# Reading a Cas5 minibinder interface, edit by edit

Cas5 from a type I-B CRISPR system is a subunit of Cascade, the RNA-guided complex that recognizes foreign DNA. The site considered here consists mostly of β-strands, with neighboring loops and helical residues.

Target sequence: MKYLAFDIYGDYAHFKKFYTTSSPLTFSFPPPPTIGGMIAAICGIDKKNYLDILSFDKCQYAIRILSPIQKVRMGLNHINTKGNAWQLISKKNHEPRTQIRTEFLKSPRYRIYFSHDENEIYQKVRSHICNHWTYYTFSLGLSELIGDYSWVGEFEGKVISFEDHFSIDSVIPIAQINLSEMKIEEGKRYFRERIPVYMDNNRIVKSYEEVLFESNGNNLTFKKGKCNELENGEKIVTFSTLFSSRETS

Starting 64-residue minibinder: GDPEVPFQLVVENRDGDMLEVRLADPKIVQEVFQFALKNPNVHEPPAFDALKVEVEALIKRLSQ

Predicted structure:
Amino acid sequence: MKYLAFDIYGDYAHFKKFYTTSSPLTFSFPPPPTIGGMIAAICGIDKKNYLDILSFDKCQYAIRILSPIQKVRMGLNHINTKGNAWQLISKKNHEPRTQIRTEFLKSPRYRIYFSHDENEIYQKVRSHICNHWTYYTFSLGLSELIGDYSWVGEFEGKVISFEDHFSIDSVIPIAQINLSEMKIEEGKRYFRERIPVYMDNNRIVKSYEEVLFESNGNNLTFKKGKCNELENGEKIVTFSTLFSSRETS
Amino acid sequence: GDPEVPFQLVVENRDGDMLEVRLADPKIVQEVFQFALKNPNVHEPPAFDALKVEVEALIKRLSQ
């Protein structure tokens, strides 16, 4: 399967979580519907139709974190209790009702991988991104958060089984891997987060997935398993429907 | 990660509450992090609150 890849970046981003407004929180990276919106803005795809044209069942998305995740939110203090052999730190997100604080990602940078079942749509996306032809203003979640993007390349990918240690470079949908095979490594900061992966034309989230990633942008190591290996040596796991979209090739 | 505590995991619920598990002992980290990561419903607040208690109990058991 052929993937195009491009990097997105800026000074700040805000990928709004849909299920609460008392404290505007951000996802750590753009979820698949948000990536679809970014591609639609670049390509001039109609805002009423892009969720269908770029729907989760017609294309493959993957995201690689290229810079450390840094969230800025007023009133949040991160308490670090040094000197203990182990620590459990529980931080509740409690904000006064009269105070609204927006969470932002600082210095965000991601690599987006994209494939589409319809070659005409794929070639349109490729042409716009490769030539930097931007139809609408490109932003990172909020219209005032101006960002940019850069073409990386186009790569053939194959689903490969690894029987001895390998690393995955992308954010990982947990349903696509065996967590028992994960190797926990020193110096890595692992995150588990739930994200929307499918949104209908009425902007109602129809499906969520739990994801695993390393917050400094490092890869994750597994003893064995499957992933998409790209020609450039990058290893990714795509967001797909509840069924794996991997096909026998 | 924090150089004084080399193993770190963060789990977040739907409200943005975070449980950070920080361990120094490599002998227990695989089992503790696998336990925390495999909980299927930590997104929901009641299951999230229970996870802290369960992880603490596991750490204490494995450290004896």

Both the target-binder structures and the binding outcomes drawn from them are computed, not measured. The binder's first strand pairs with the backbone of target Y190 and R192, and its second with target Q87, I89 and K91. Its two helices add side-chain contacts. Each mutant is made from, and compared with, the baseline: the best design so far.

## 1. Q8E and P40E

Binder Q8, in strand 1, packs against and hydrogen-bonds to target R189, while loop residue P40 only grazes target R192. Predicted binding is essentially unchanged, and the baseline stays.

E8 keeps the packing and backbone pairing but loses the side-chain hydrogen bond, and E40 remains peripheral. The binder also shifts, loosening contacts with target K92 and N93. Placing an acid beside an arginine does not guarantee a salt bridge.

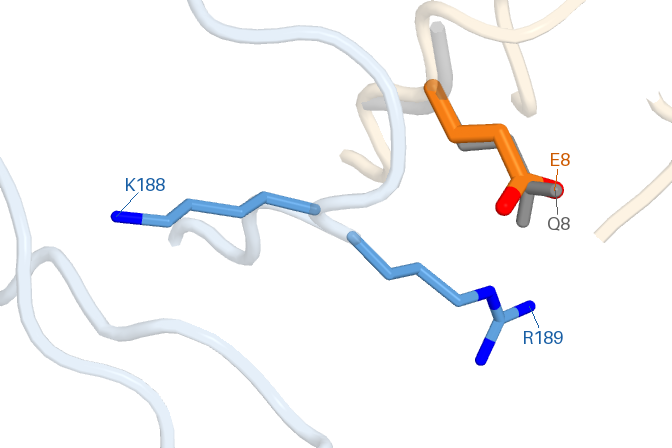
Q8E beside target K188 and R189, with the old side chain gray, the new one orange and target residues blue. The close-ups each come from a single predicted structure, whose polar contacts are dashed; the text follows the consensus of the predictions, so the two can differ.

## 2. F7Y and K38S

Binder F7, in strand 1, rests on target E185 and E186. K38, in helix 1, touches target L179 and hydrogen-bonds to S180. Computed binding goes up, and both edits enter the baseline.

Y7 also reaches target I184, whereas S38 makes little contact. Binder V11 and A36 now engage target R192, and binder M18 meets target F191. The interface may settle more snugly, though neither edit can be credited alone.

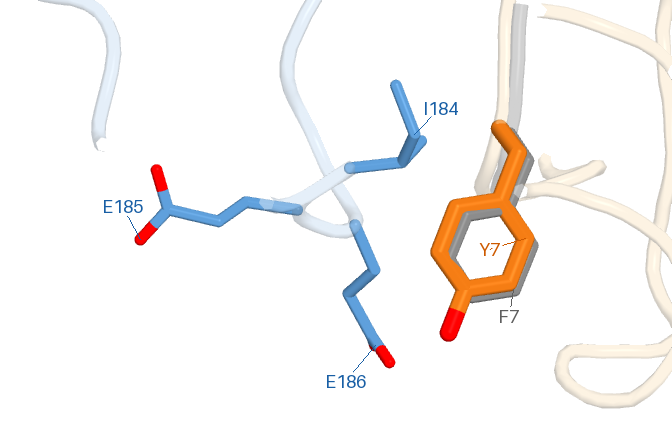
F7Y with target I184, E185 and E186.

## 3. G1S and L37V

The binder's terminal G1 has no lasting contact, while L37 in helix 1 nestles among target L179, M182, R192 and L212. The predicted effect is negative, so neither edit is kept.

S1 is still unengaged, and V37 no longer packs against target M182 or R192. Valine is probably too short to fill this pocket, although the paired edit leaves some doubt.

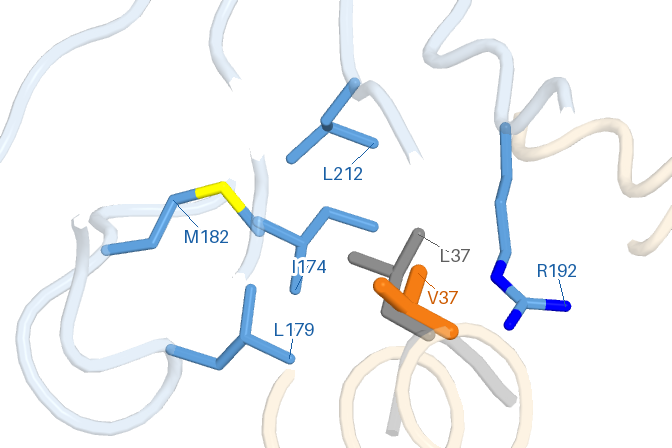
L37V among target I174, L179, M182, R192 and L212.

## 4. N39A

Binder N39, in the loop after helix 1, hydrogen-bonds to target R192 through its backbone. Predicted binding is improved, and A39 joins the baseline.

Alanine preserves that bond, and binder V10 gains packing against target R189. The asparagine side chain appears dispensable, but these contacts do not clearly explain the gain.

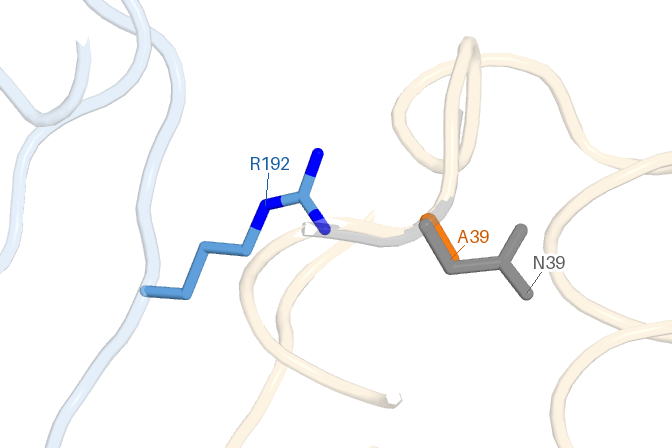
N39A next to target R192.

## 5. A36R and L37F

In binder helix 1, A36 and L37 both offer backbone hydrogen bonds to target R192, and L37 fills the adjacent pocket. Computed binding goes down sharply, and the baseline holds.

The mutant cannot be placed reliably on the target, so its contacts are unknown. Phenylalanine may crowd the pocket, the new arginine may repel target R192, or both.

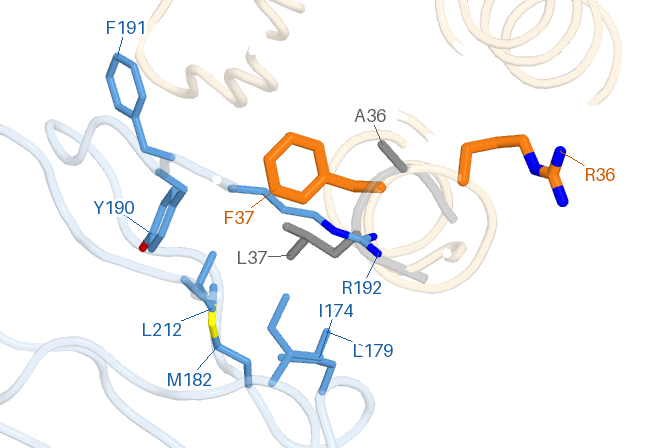
A36R and L37F near target L179, M182, Y190, R192 and L212.

## 6. V10I

Binder V10, in strand 1, pairs with the backbone of target Y190 and R192 and leans on R189 and F191. The predicted effect is roughly neutral, so valine stays.

I10 retains the pairing and the contact with target F191, but target R189 loses both this packing and its salt bridge to binder E20. The extra methyl group seems to offer no net benefit.

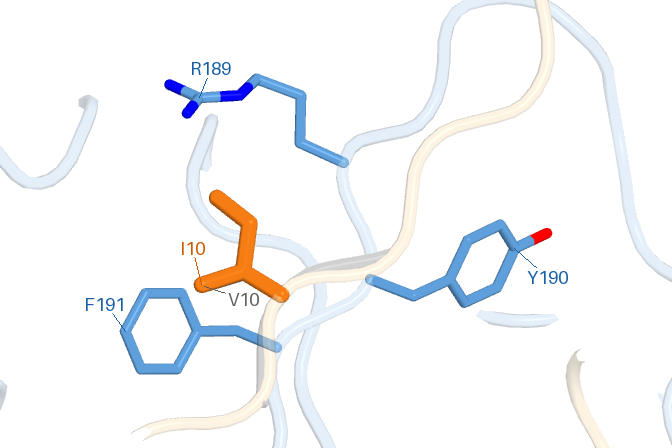
V10I alongside target R189, Y190 and F191.

## 7. V5F and K52I

Binder V5, in the N-terminal loop, touches target Q87, and K52 in helix 2 lies against target I79 and S90. The pair is computed to be favorable and is carried forward.

F5 spreads across target K82, A85, W86 and Q87, while I52 only brushes the surface. New salt bridges link binder E4 to target K82 and binder E12 to target R73. The ring's broad packing is a plausible cause, but K52I may contribute too.

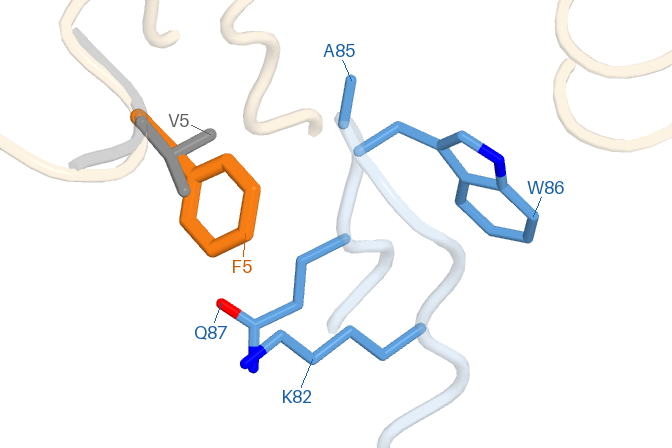
V5F with target K82, A85, W86 and Q87.

## 8. E12R

Binder E12, in strand 1, forms salt bridges with target K17, K71 and R73, touches F191 and pairs with the backbone of R192. Predicted binding is greatly reduced, and E12 stays.

R12 finds a salt bridge to target E103, but sits close to that positive cluster and loses the packing and backbone pairing. Charge repulsion likely dislodges this end of the strand.

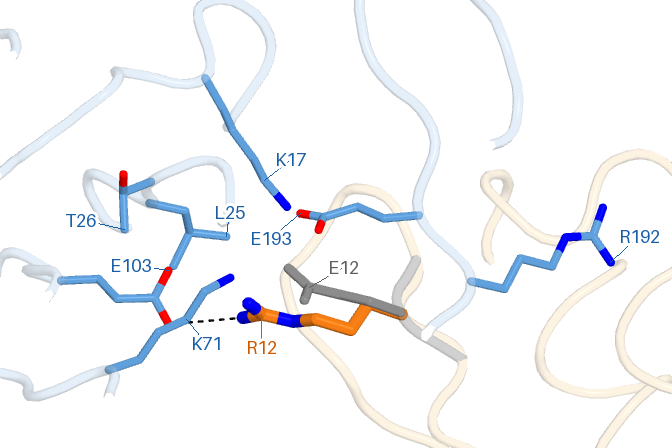
E12R amid target K17, K71, E103, R192 and E193.

## 9. Y7F

In the current baseline, binder Y7 lies on target E185 and E186 and hydrogen-bonds to the latter. Restoring phenylalanine leaves predicted binding about unchanged, and the baseline keeps Y7.

F7 holds the same packing without the hydrogen bond, suggesting that the hydroxyl adds little in this background. Such bonds compete with water and can be worth less than they look.

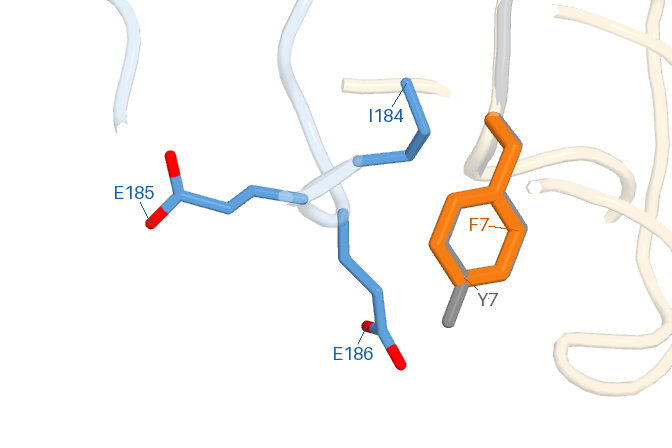
Y7F beside target I184, E185 and E186.

## 10. F5M and L37G

Binder F5 covers the target patch around W86, and binder L37 occupies the pocket lined by target L179 and L212. The predicted effect is strongly negative, and both edits are dropped.

M5 keeps most of the patch but loses target K82, as does binder E4. G37 retains only its backbone hydrogen bond. An emptied pocket and glycine's tendency to weaken helices are likely causes, though F5M may share the blame.

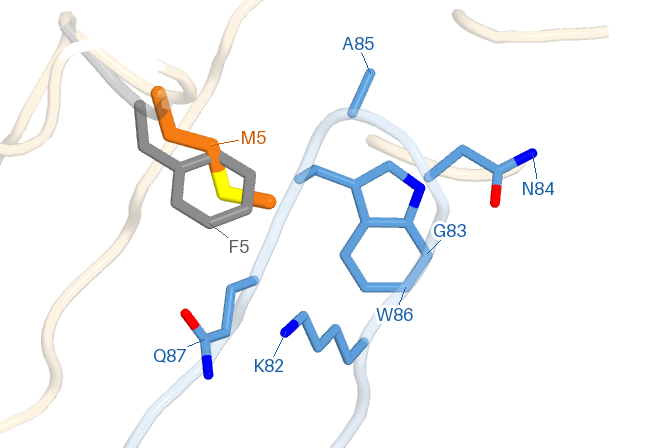
F5M against the target stretch from K82 to Q87.

## 11. E4R

Binder E4, in the N-terminal loop, makes a salt bridge with target K82. Reversing its charge is computed to be unfavorable, so the baseline stands.

R4 rests on target N84 instead, and binder F5 also trades target K82 for N84. The salt bridge may help hold this loop in position.

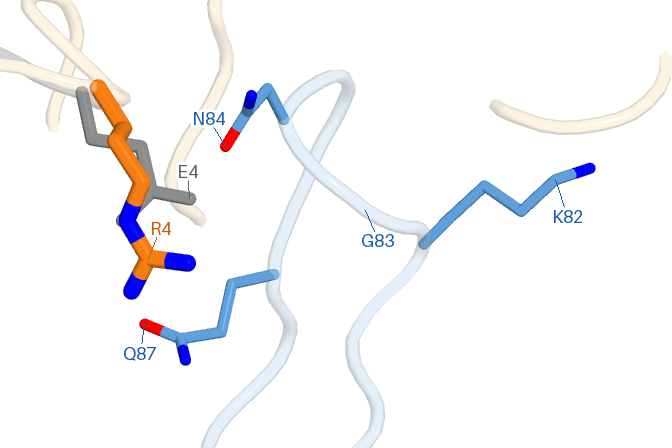
E4R near target K82, G83, N84 and Q87.

## 12. L9Y and L37Y

Binder L9, in strand 1, contacts target Y190, while binder L37 meets target L179, M182, R192 and L212. Computed binding goes down, and both leucines remain.

Y9 adds target I184. Y37 hydrogen-bonds to the target backbone from Y190 to R192 but leaves L179 and M182. Elsewhere, binder L19 and L23 lose target L88 and W86, respectively. The larger rings seem to gain their contacts at the expense of the wider fit.

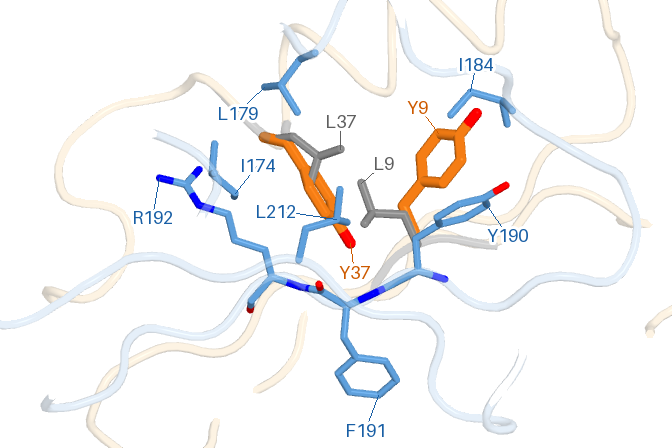
L9Y and L37Y among target L179, I184, Y190, F191, R192 and L212.

## 13. V11Y and Q30W

Binder V11, in strand 1, sits against target R192. Q30, in helix 1, touches target I184 and hydrogen-bonds to the backbone of M182. Together the edits are computed to be highly unfavorable, and neither is adopted.

Y11 adds a hydrogen bond to target R192, while W30 gains target S180 but loses the bond to M182. Binder E12 also loses its backbone pairing. Added bulk may pry the strands apart, though either edit could be responsible.

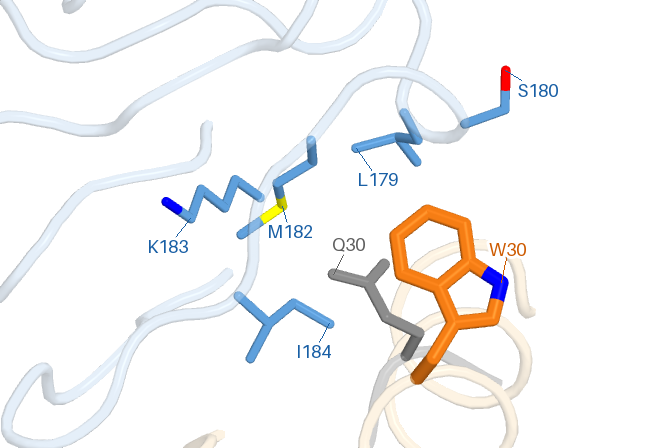
Q30W with target L179, S180, M182, K183 and I184.

## 14. D15R and M18K

Binder D15, in the turn between the strands, makes a backbone hydrogen bond to target N93. M18, in strand 2, packs against target R73 and F191 and pairs with K91. Predicted binding is reduced by a wide margin, leaving the baseline in place.

Both backbone interactions survive, but K18 loses methionine's packing and lies near target K71. Extra positive charge probably suits this basic region poorly, although the two edits' shares are unresolved.

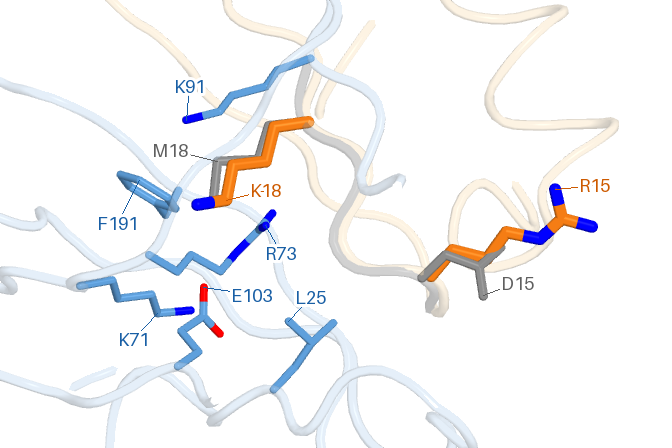
D15R and M18K around target K71, R73, K91 and F191.

## 15. R22K and F48I

Binder R22, in strand 2, holds target Q87 through backbone pairing, packing and a side-chain hydrogen bond. F48, in helix 2, just skims target K92. The predicted effect is negative, and the pair is set aside.

K22 adds packing with target I89 but loses the side-chain bond, and I48 has no persistent contact. That lost bond may matter, or F48 may support the binder's own fold.

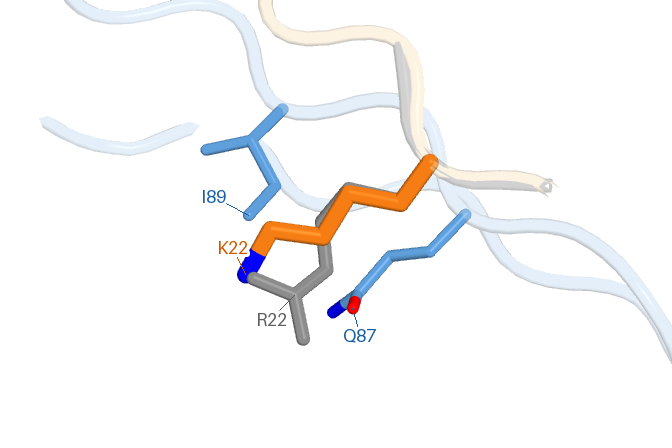
R22K beside target Q87 and I89.

## 16. D17E and L37K

Binder D17, in strand 2, touches target K92 and hydrogen-bonds to the backbone of N93. Binder L37 sits in its largely hydrophobic pocket. Computed binding goes down steeply, and neither edit survives.

The modelled arrangement is too uncertain to read contacts from. Burying a lysine beside target R192 would probably be costly, but a role for D17E cannot be excluded.

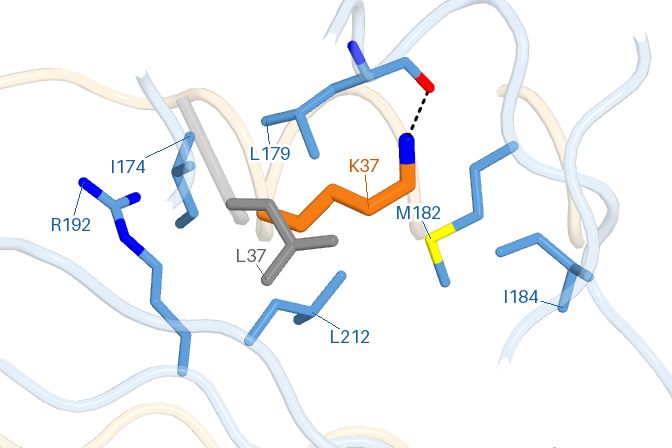
L37K among target L179, M182, I184, R192 and L212.

## 17. E12Q

Binder E12 bridges to target K17, K71 and R73, and glutamine offers a similar shape without the charge. Predicted binding is reduced, so glutamate is retained.

Q12 keeps the packing with target F191 and the pairing with R192, but the salt bridges vanish. Alongside the larger loss from E12R, this suggests that the negative charge itself matters.

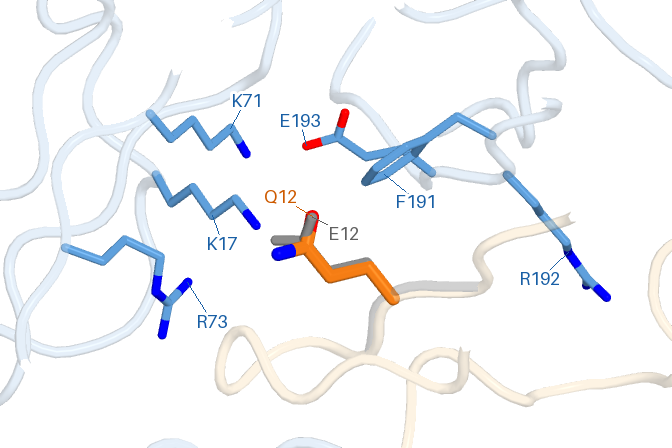
E12Q with target K17, K71, R73, F191 and R192.

## The best design and what Cas5 wants

The best design carries V5F, F7Y, K38S, N39A and K52I. Its predicted binding is greatly improved over the start, and its interface is modelled with confidence.

Final sequence: GDPEFPYQLVVENRDGDMLEVRLADPKIVQEVFQFALSAPNVHEPPAFDALIVEVEALIKRLSQ

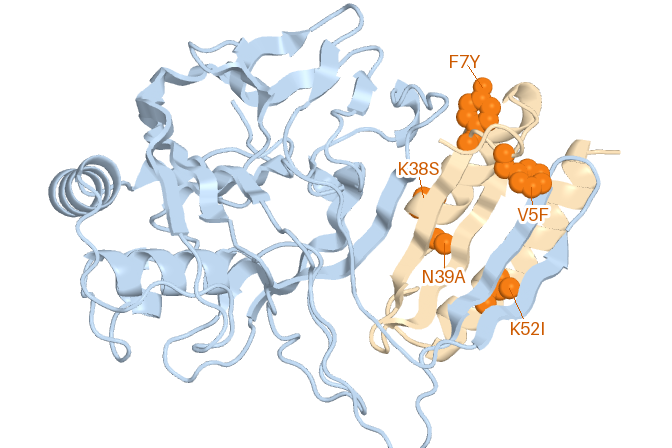
The final complex, with the target pale blue, the binder pale orange and side chains that differ from the start as orange spheres.

The predictions favor a binder whose two strands pair with the target backbone around Y190 to R192 and Q87 to K91. Single edits give the clearest support for acids at two binder positions: E12, facing target K17, K71 and R73, and E4, facing target K82. They also favor alanine over asparagine at binder position 39, while position 7 accepts phenylalanine or tyrosine and position 10 valine or isoleucine.

Paired edits give less certain guidance. They point to leucine at binder position 37, since every mutant with a smaller, aromatic or charged replacement fares worse. They also suggest an aromatic ring at binder position 5, an uncharged packing side chain at 18 and possibly arginine at 22.

The predictions disfavor positive charge near the target's basic cluster, a poorly filled pocket beside target L179 and L212, and bulky rings that gain local contacts while disturbing the rest of the interface.